# Fitting an antibody to the DAC domain of DisA

How can an antibody cover exposed hydrophobic side chains while also satisfying the charges and backbone groups beside them? That is the problem posed by this site on the DAC domain of the DNA integrity scanning protein DisA from Clostridium botulinum. All structures and binding effects here are computed, not measured.

Target sequence: DKELMNILKIMAPGTPLREGLENILRAKTGGLLILGDSDQILKLVDGGFKINSEYSPSYVYELAKMDGSIVLSSDLKKILCANAQLIPDSSIPTFETGTRHRTADRVAKQTGAIVIAISQRRNIITVYKGGIKYVLRDS

Starting antibody Fv: VH: QVQLVQSGAEVKKPGASVKVSCKASGYTFTRYLMHWVRQAPGQGLEWMGYIYPGNGNTKYNEKFRGKATMTSDTSASTAYMELSSLRSDDTAVYYCARTSGGVIAMAYWGQGTTVTVSS VL: DIVMTQSPSTLSASVGDRVTITCKASQDINNNLAWYQQKPGKAPKLLISDASTLQSGVPSRFSGSGSGTEFTLTISSLQPDDFATYFCQQYNLLLSTFGQGTKLEIK

The two are predicted to dock like this:
Amino acid sequence: DKELMNILKIMAPGTPLREGLENILRAKTGGLLILGDSDQILKLVDGGFKINSEYSPSYVYELAKMDGSIVLSSDLKKILCANAQLIPDSSIPTFETGTRHRTADRVAKQTGAIVIAISQRRNIITVYKGGIKYVLRDS
Amino acid sequence: QVQLVQSGAEVKKPGASVKVSCKASGYTFTRYLMHWVRQAPGQGLEWMGYIYPGNGNTKYNEKFRGKATMTSDTSASTAYMELSSLRSDDTAVYYCARTSGGVIAMAYWGQGTTVTVSS
Amino acid sequence: DIVMTQSPSTLSASVGDRVTITCKASQDINNNLAWYQQKPGKAPKLLISDASTLQSGVPSRFSGSGSGTEFTLTISSLQPDDFATYFCQQYNLLLSTFGQGTKLEIK
């Protein structure tokens, strides 16, 4: 599937994005990241810290410690904000059980953006886009 | 409306410790970073670190790791910075400062607390 | 560890002069730079954030420019109230570093 392959490409081992996600996972802080800066995405974002800084794996690791979500620019070159609350339409169905993963699934369905949820308890990284869910194992 | 009020001046002997307070008002204390900055007599500004009162997370300038301890009391909307094993070169004015509505720049400053370390 | 270098360390000028203070970063910080004014015995006052954004209540004679590694603070027509020490601050990585300061003195 083209869409799945594109998702896997941007998260391939060795990419700066994958390095950042694995740093967050090893830190056991959990995380919630949205990839994209369209108006539809930004309308769901409430509060947080404006960052507007170049993406780096170590910086995203530090920002994940602040709770809330991290918003990356569509080209993945910048961290736009951190500590942001995501407020998706609650009527959008999801079968996920944890608040972070339910939010991620709803935001991805509502906006079409790639949303990444990192579970410290389960030691997994889950990627959502529209109705597609993909679990990254080898972490 | 945002106001940061710090505790009063302290005079301490070498080897003692001191705890400076910064009481915040006019905003939601747990939603913003609180920075600590020192200024030795006749010197420039030196960033010491921050605390995020929302979950207690801290980040220190490596120069101050082990020397400074930053904490907060969310029920009192108060941030604290404690210096241990004081030396004469710890004599300085210590400021708390809050960021500007999501921008990291420090828009709101306390009045400063002078700590003097002398024998 | 991003080092911020200000120049000059001391600047003598007269009322009405145009003055420029420069800040150089040891690596690219995009526009994550602020300028502060500090008078003796007082806390610093934020003048400019994000390299060029003038803070509310700050006179329009103050302006900031630059990106990447070189930044300037300009006062277009110096006033008596402007004699103070000026600091730049980078905040590119949540870690903050201040320049050493520039003392602006009356000639």

Numbering runs sequentially along each chain. Antibody residues are marked heavy or light, and unmarked residues belong to the target. Each design is compared with the parent sequence, the best one so far.

## Heavy M106F and light N31D

Problem: Heavy Met106 has no stable target contact, and light Asn31 hydrogen-bonds to Asn52. Would you estimate that heavy M106F with light N31D strengthens, weakens or preserves binding?

Solution: Preserves it, by this estimate, so the parent sequence stays. Light Asp31 keeps the hydrogen bond and adds a salt bridge to Lys50, while heavy Phe106 makes no lasting contact. Heavy Tyr52 loses its packing against Phe49, possibly offsetting the gain.

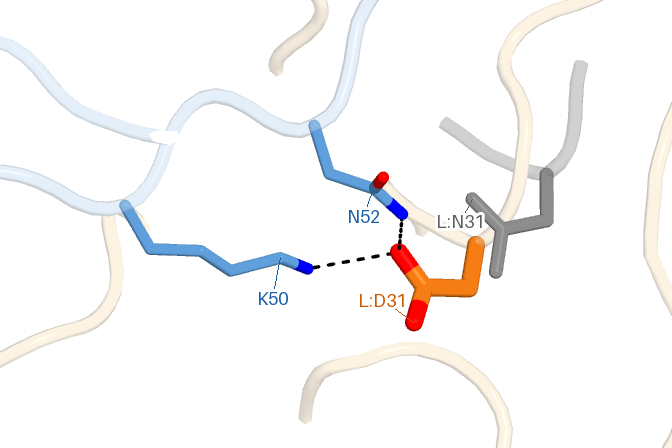
Light N31D beside Lys50 and Asn52, with the old side chain gray, the new one orange and target residues blue. These views use one predicted model apiece and draw its polar contacts as dashes; the description keeps to bonds found in a majority of the models.

## Heavy G101A

Problem: Heavy Gly101, in CDR-H3, has no regular partner on the target. What is your call on G101A: keep, cut or indifferent?

Solution: Indifferent; predicted binding is flat, and the change is set aside. The added methyl group finds no partner either.

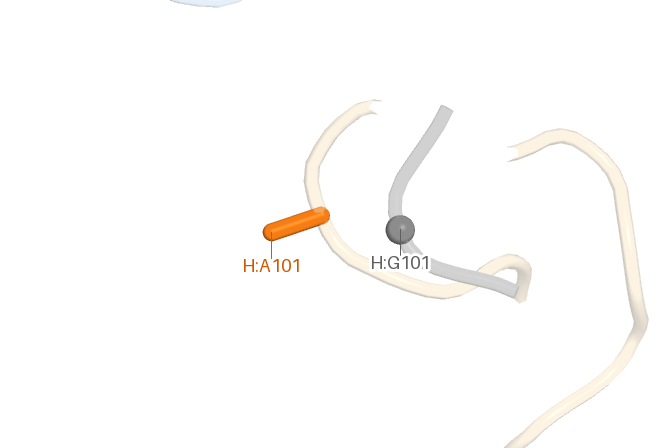
Heavy G101A, with no target residue near enough to draw.

## Heavy G101A/G102R

Problem: Next to heavy Gly101, heavy Gly102 forms a backbone-to-backbone hydrogen bond with Lys50. Does binding survive G101A/G102R intact?

Solution: Yes, and it is predicted to improve, so both changes are carried forward. Heavy Ala101 grazes Gly48, and heavy Arg102 keeps the backbone bond. These contacts do not explain the gain, though replacing two flexible glycines may steady the loop.

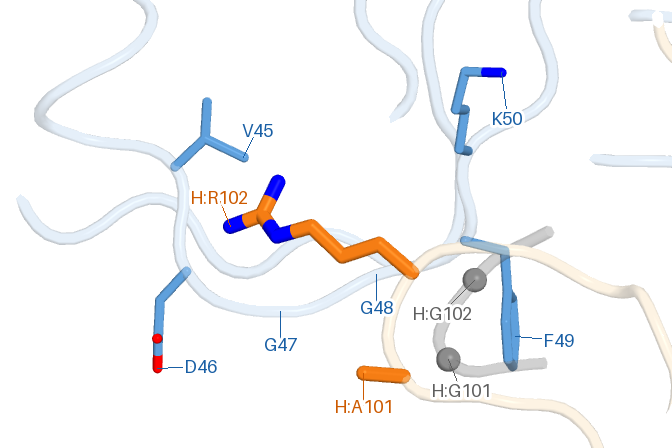
Heavy G101A/G102R beside the target stretch from Val45 to Lys50.

## Light N92R

Problem: Light Asn92, in CDR-L3, hydrogen-bonds to Ser53. Does the N92R design bind less or more avidly than the parent sequence?

Solution: About equally avidly, as modelled, so it is not adopted. Light Arg92 hydrogen-bonds to Ser53 and Tyr59, rests against Tyr59 and forms a salt bridge with Glu54. Losses elsewhere may cancel these additions: heavy Ile104 leaves Phe49, and light Asn32 releases the Asn52 backbone.

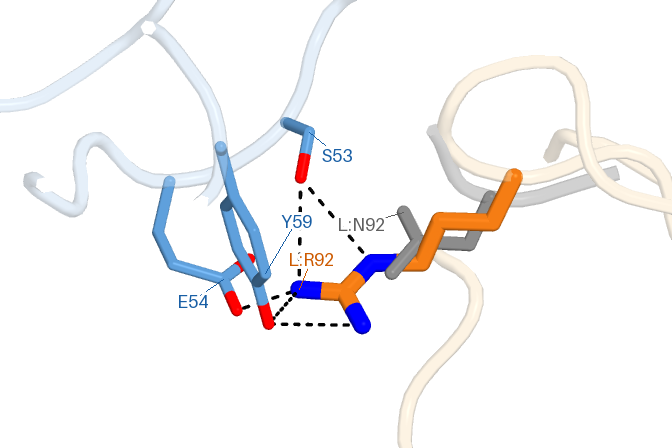
Light N92R with Ser53, Glu54 and Tyr59.

## Heavy L33W/Y52V/N57Q/K59Y

Problem: Heavy Leu33 and heavy Tyr52 cover Phe49 and Met66, and the tyrosine hydrogen-bonds to Asn83. Heavy Asn57 brushes Lys65 and Met66, and heavy Lys59 just reaches Glu62. Do you expect L33W/Y52V/N57Q/K59Y to strengthen, weaken or preserve binding?

Solution: It weakens binding greatly, by this estimate, and is dropped. No reliable bound structure emerges. Tryptophan may crowd the hydrophobic patch while valine underfills it, but the four changes cannot be separated.

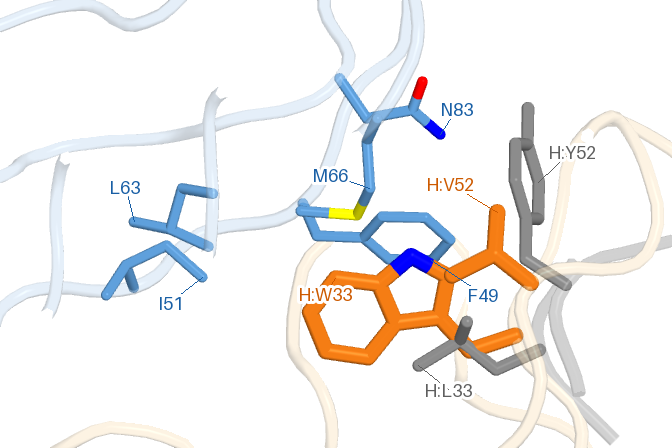
Heavy L33W/Y52V with Phe49, Ile51, Leu63, Met66 and Asn83.

## Heavy Y52F/N57G and light N30D/L93G

Problem: Heavy Tyr52 contacts Phe49, Met66 and Asn83, while heavy Asn57 skims Lys65 and Met66. Light Asn30 bonds to the Asn52 backbone, and light Leu93 lies against Ser53 and Tyr59. Keep, cut or indifferent for heavy Y52F/N57G with light N30D/L93G?

Solution: Cut; predicted binding worsens. Heavy Phe52 retains only Met66, and the glycines give up most contact at their positions. Light Asp30 bonds to Asn52 and gains a salt bridge to Lys78, apparently too little to repay the lost packing.

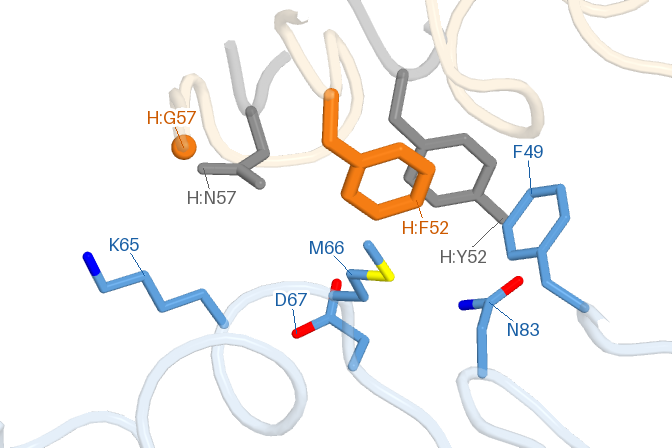
Heavy Y52F/N57G with Phe49, Lys65, Met66, Asp67 and Asn83.

## Light N32Y

Problem: Light Asn32, in CDR-L1, hydrogen-bonds to Ser53 and the backbone of Ile51 and Asn52. Does binding come through N32Y intact?

Solution: No, it is predicted to weaken sharply, and the parent sequence stands. The antibody has no dependable placement. A compact amide can both donate and accept hydrogen bonds along a backbone, and a bulky ring probably cannot reproduce that geometry.

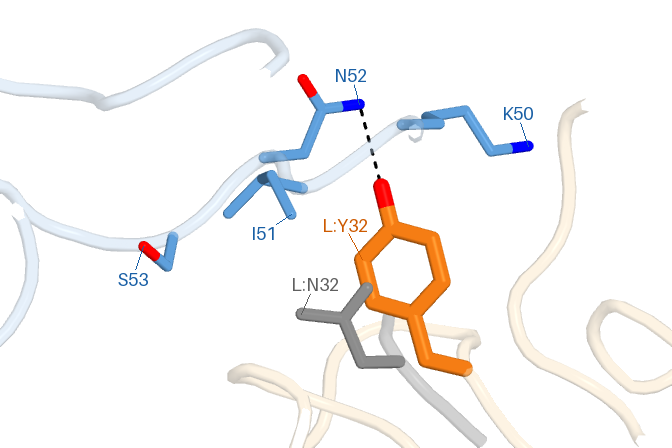
Light N32Y with Lys50, Ile51, Asn52 and Ser53.

## Light L93I/L94E

Problem: Light Leu93 rests on Ser53 and Tyr59, and light Leu94 sits among Ile51, Leu63 and Met66. Would L93I/L94E bind less or more avidly than the parent sequence?

Solution: Probably less avidly, by prediction, so it is left behind. Light Ile93 meets Tyr59, Glu62 and Leu63, while light Glu94 lies against Ser58 and Tyr59, hydrogen-bonding to the serine. The carboxylate likely avoids the hydrophobic cluster because burying a charge is costly.

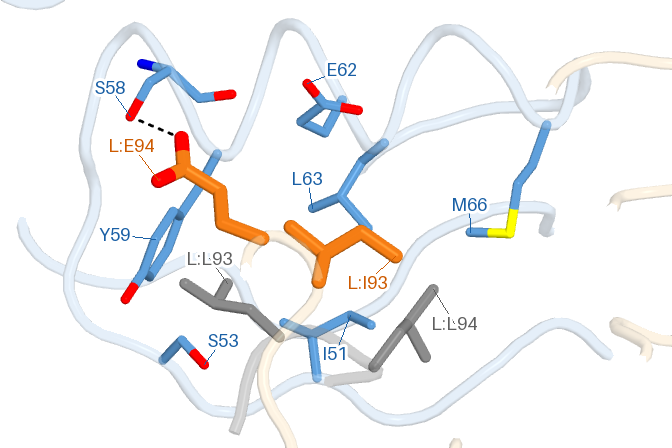
Light L93I/L94E with target residues including Ile51, Ser58, Tyr59, Leu63 and Met66.

## Heavy L33F/K59Y and light N32F/N92D

Problem: Heavy Leu33 covers Phe49 and Met66, and heavy Lys59 grazes Glu62. Light Asn32 bonds to Ile51, Asn52 and Ser53, and light Asn92 to Ser53. Does heavy L33F/K59Y with light N32F/N92D strengthen, weaken or preserve binding?

Solution: Weakens it severely, by this estimate, and nothing is retained. The complex is too uncertain to assign contacts. Replacing light Asn32 is a plausible cause, given N32Y, although the other changes may contribute.

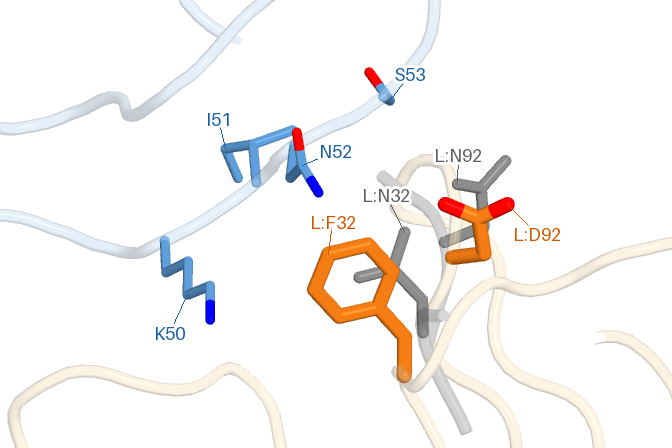
Light N32F/N92D beside the target stretch from Lys50 to Ser53.

## Heavy R102Y and light N32S

Problem: Heavy Arg102 pairs its backbone with that of Lys50, and light Asn32 bonds to Ile51, Asn52 and Ser53. Give me a call on heavy R102Y with light N32S: keep, cut or indifferent?

Solution: Cut; computed binding is far worse, with no trustworthy bound arrangement. Serine may be too short to make the asparagine's hydrogen bonds, but this design alone cannot assign the blame.

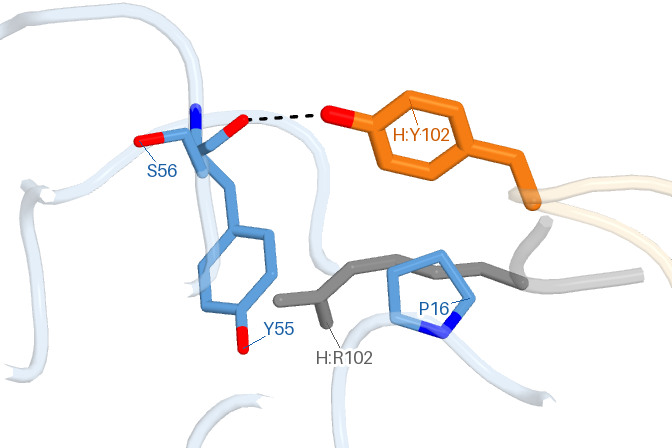
Heavy R102Y with Pro16, Tyr55 and Ser56, the old antibody overlaid on the new pose.

## Heavy Y52L and light N31D/T53K/N92Y

Problem: Heavy Tyr52 contacts Phe49, Met66 and Asn83. Light Asn31 bonds to Asn52 and light Asn92 to Ser53, while light Thr53 has no stable contact. Does binding survive heavy Y52L with light N31D/T53K/N92Y intact?

Solution: Yes, and modelled binding improves, making this the parent sequence. Heavy Leu52 lies against Met66, and light Asp31 adds a Lys50 salt bridge to its Asn52 bond. Light Tyr92 rests on Ser53 and bonds to the Glu54 backbone, while light Lys53 finds no partner. No single change earns the credit, and light N31D also appears in an earlier, neutral design.

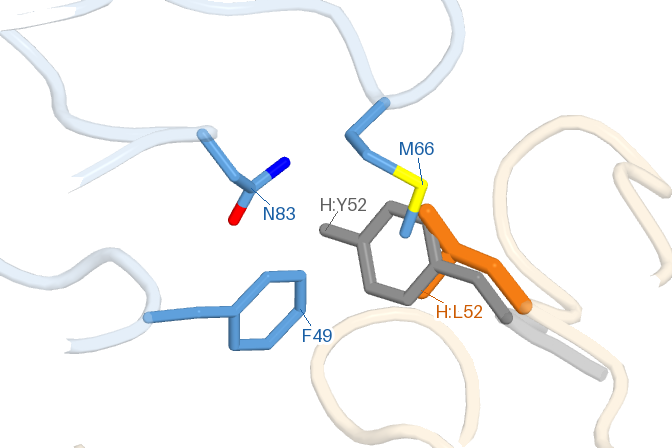
Heavy Y52L with Phe49, Met66 and Asn83.

## Heavy R102Y

Problem: Heavy Arg102 now leans on Gly47 besides making its backbone bond to Lys50. Does R102Y alone bind less or more avidly than the parent sequence?

Solution: More avidly, as predicted here, and the change is carried forward. Heavy Tyr102 keeps the backbone bond and nestles against Gly48, Phe49, Lys50 and Cys81. Its flat ring probably covers this surface better than a flexible arginine. This points to light N32S as the earlier liability, although the parent sequences differ.

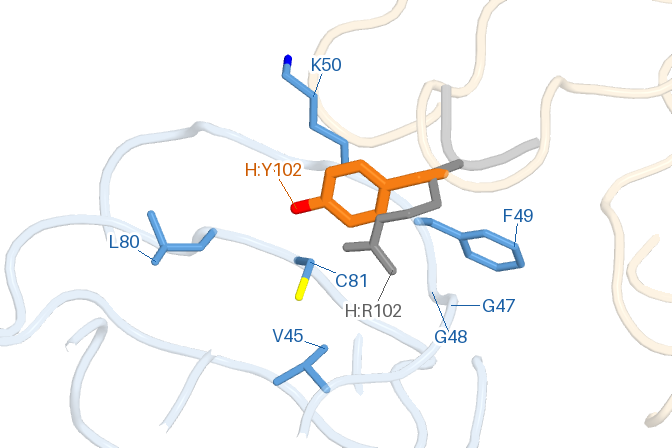
Heavy R102Y with target residues including Gly47, Gly48, Phe49, Lys50 and Cys81.

## Light N32Y in the current parent sequence

Problem: Light Asn32 still bonds to the backbone of Ile51 and Asn52. With its neighbours changed, would you estimate that N32Y strengthens, weakens or preserves binding?

Solution: Weakens it greatly, by this estimate, so the asparagine stays. No credible complex is found, suggesting that gains elsewhere cannot substitute for these backbone bonds.

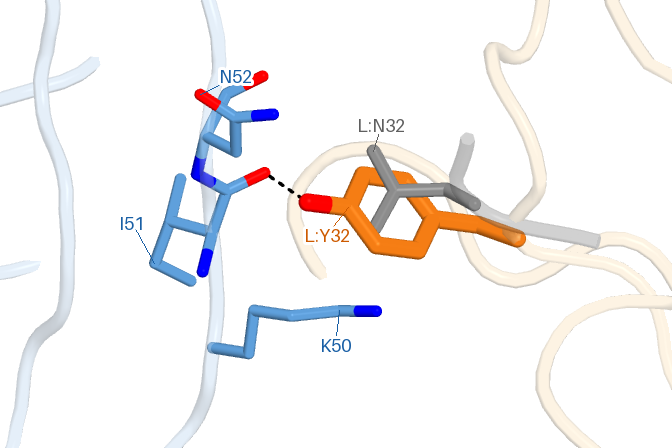
Light N32Y with Lys50, Ile51 and Asn52.

## Heavy R31I/V103D and light N30Y/D31Q

Problem: Heavy Arg31 skims Asp46, Gly47, Phe49, Asn83 and Gln85, and heavy Val103 brushes Lys50. Light Asn30 and light Asp31 bond to Asn52, and the aspartate also pairs with Lys50. Keep, cut or indifferent for heavy R31I/V103D with light N30Y/D31Q?

Solution: Cut; predicted binding falls steeply, and the new contacts cannot be read reliably. Disrupting the polar network around Lys50 and Asn52 may be responsible, but no change is isolated.

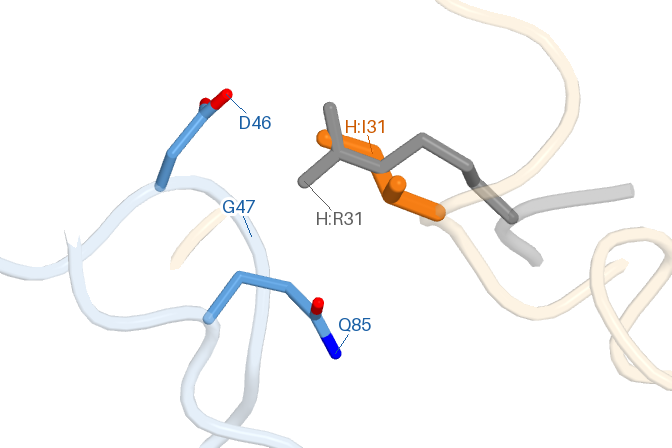
Heavy R31I with Asp46, Gly47 and Gln85.

## Heavy L33F and light Y92N

Problem: Heavy Leu33 sits against Phe49, and light Tyr92 against Ser53. Does binding remain intact after heavy L33F with light Y92N?

Solution: No, it is predicted to weaken greatly, and both changes are dropped. The binding mode is unresolved. Earlier parent sequences tolerate light Asn92, so suspicion falls on heavy Phe33, whose ring may crowd Phe49.

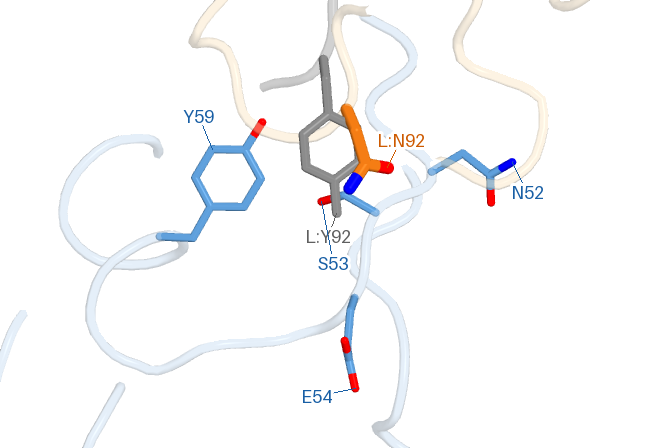
Light Y92N with Asn52, Ser53, Glu54 and Tyr59.

## Heavy N57K/Y102R and light L33F/Y91S

Problem: Heavy Asn57 touches Met66, and heavy Tyr102 covers Gly48, Phe49, Lys50 and Cys81. Light Leu33 and light Tyr91 lack stable target contacts. Does heavy N57K/Y102R with light L33F/Y91S bind less or more avidly than the parent sequence?

Solution: Slightly less avidly, as modelled, so it is not adopted. Heavy Arg102 keeps the Lys50 backbone bond but trades the ring's packing for Gly47, and heavy Lys57 puts a positive charge beside Lys65. Either could contribute. Neither new light residue engages the target.

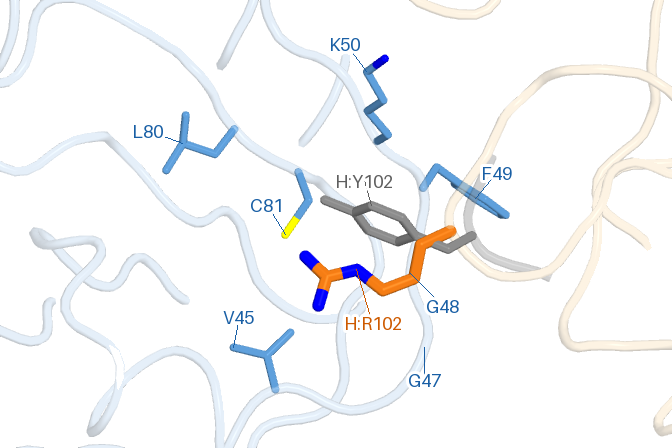
Heavy Y102R with target residues including Gly47, Gly48, Phe49, Lys50 and Cys81.

## What the target wants from a binder

The best design carries heavy Y52L/G101A/G102Y and light N31D/T53K/N92Y. It is predicted to bind far better than the starting antibody, with a confidently modelled interface.

Final sequence: VH: QVQLVQSGAEVKKPGASVKVSCKASGYTFTRYLMHWVRQAPGQGLEWMGYILPGNGNTKYNEKFRGKATMTSDTSASTAYMELSSLRSDDTAVYYCARTSAYVIAMAYWGQGTTVTVSS VL: DIVMTQSPSTLSASVGDRVTITCKASQDINDNLAWYQQKPGKAPKLLISDASKLQSGVPSRFSGSGSGTEFTLTISSLQPDDFATYFCQQYYLLLSTFGQGTKLEIK

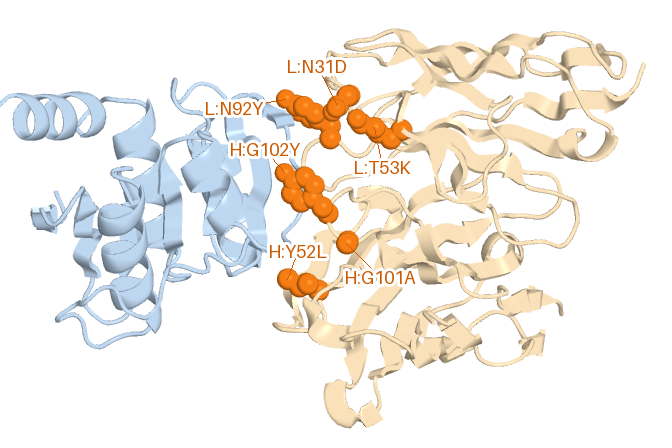
The whole final complex, with the target pale blue, the antibody pale orange and side chains that differ from the start as orange spheres.

The predictions favor a close fit along the loop from Gly48 to Asn52. The clearest evidence supports tyrosine at heavy 102, adding ring packing to a backbone bond, and asparagine at light 32, bonding to the target backbone. Light Asp31 and light Asp50 complement Lys50, and light Tyr92 covers Ser53, though their individual value is untested.

Around Phe49, Tyr59, Leu63 and Met66, the favored design uses aliphatic side chains: leucines at heavy 33, heavy 52, light 93 and light 94, and isoleucine at heavy 104.

The predictions argue against replacing light Asn32. Less directly, they discourage aromatic bulk at heavy 33, negative charge at light 94 and trimming contact residues to glycine. An extra salt bridge does not reliably improve predicted binding when packing is lost elsewhere.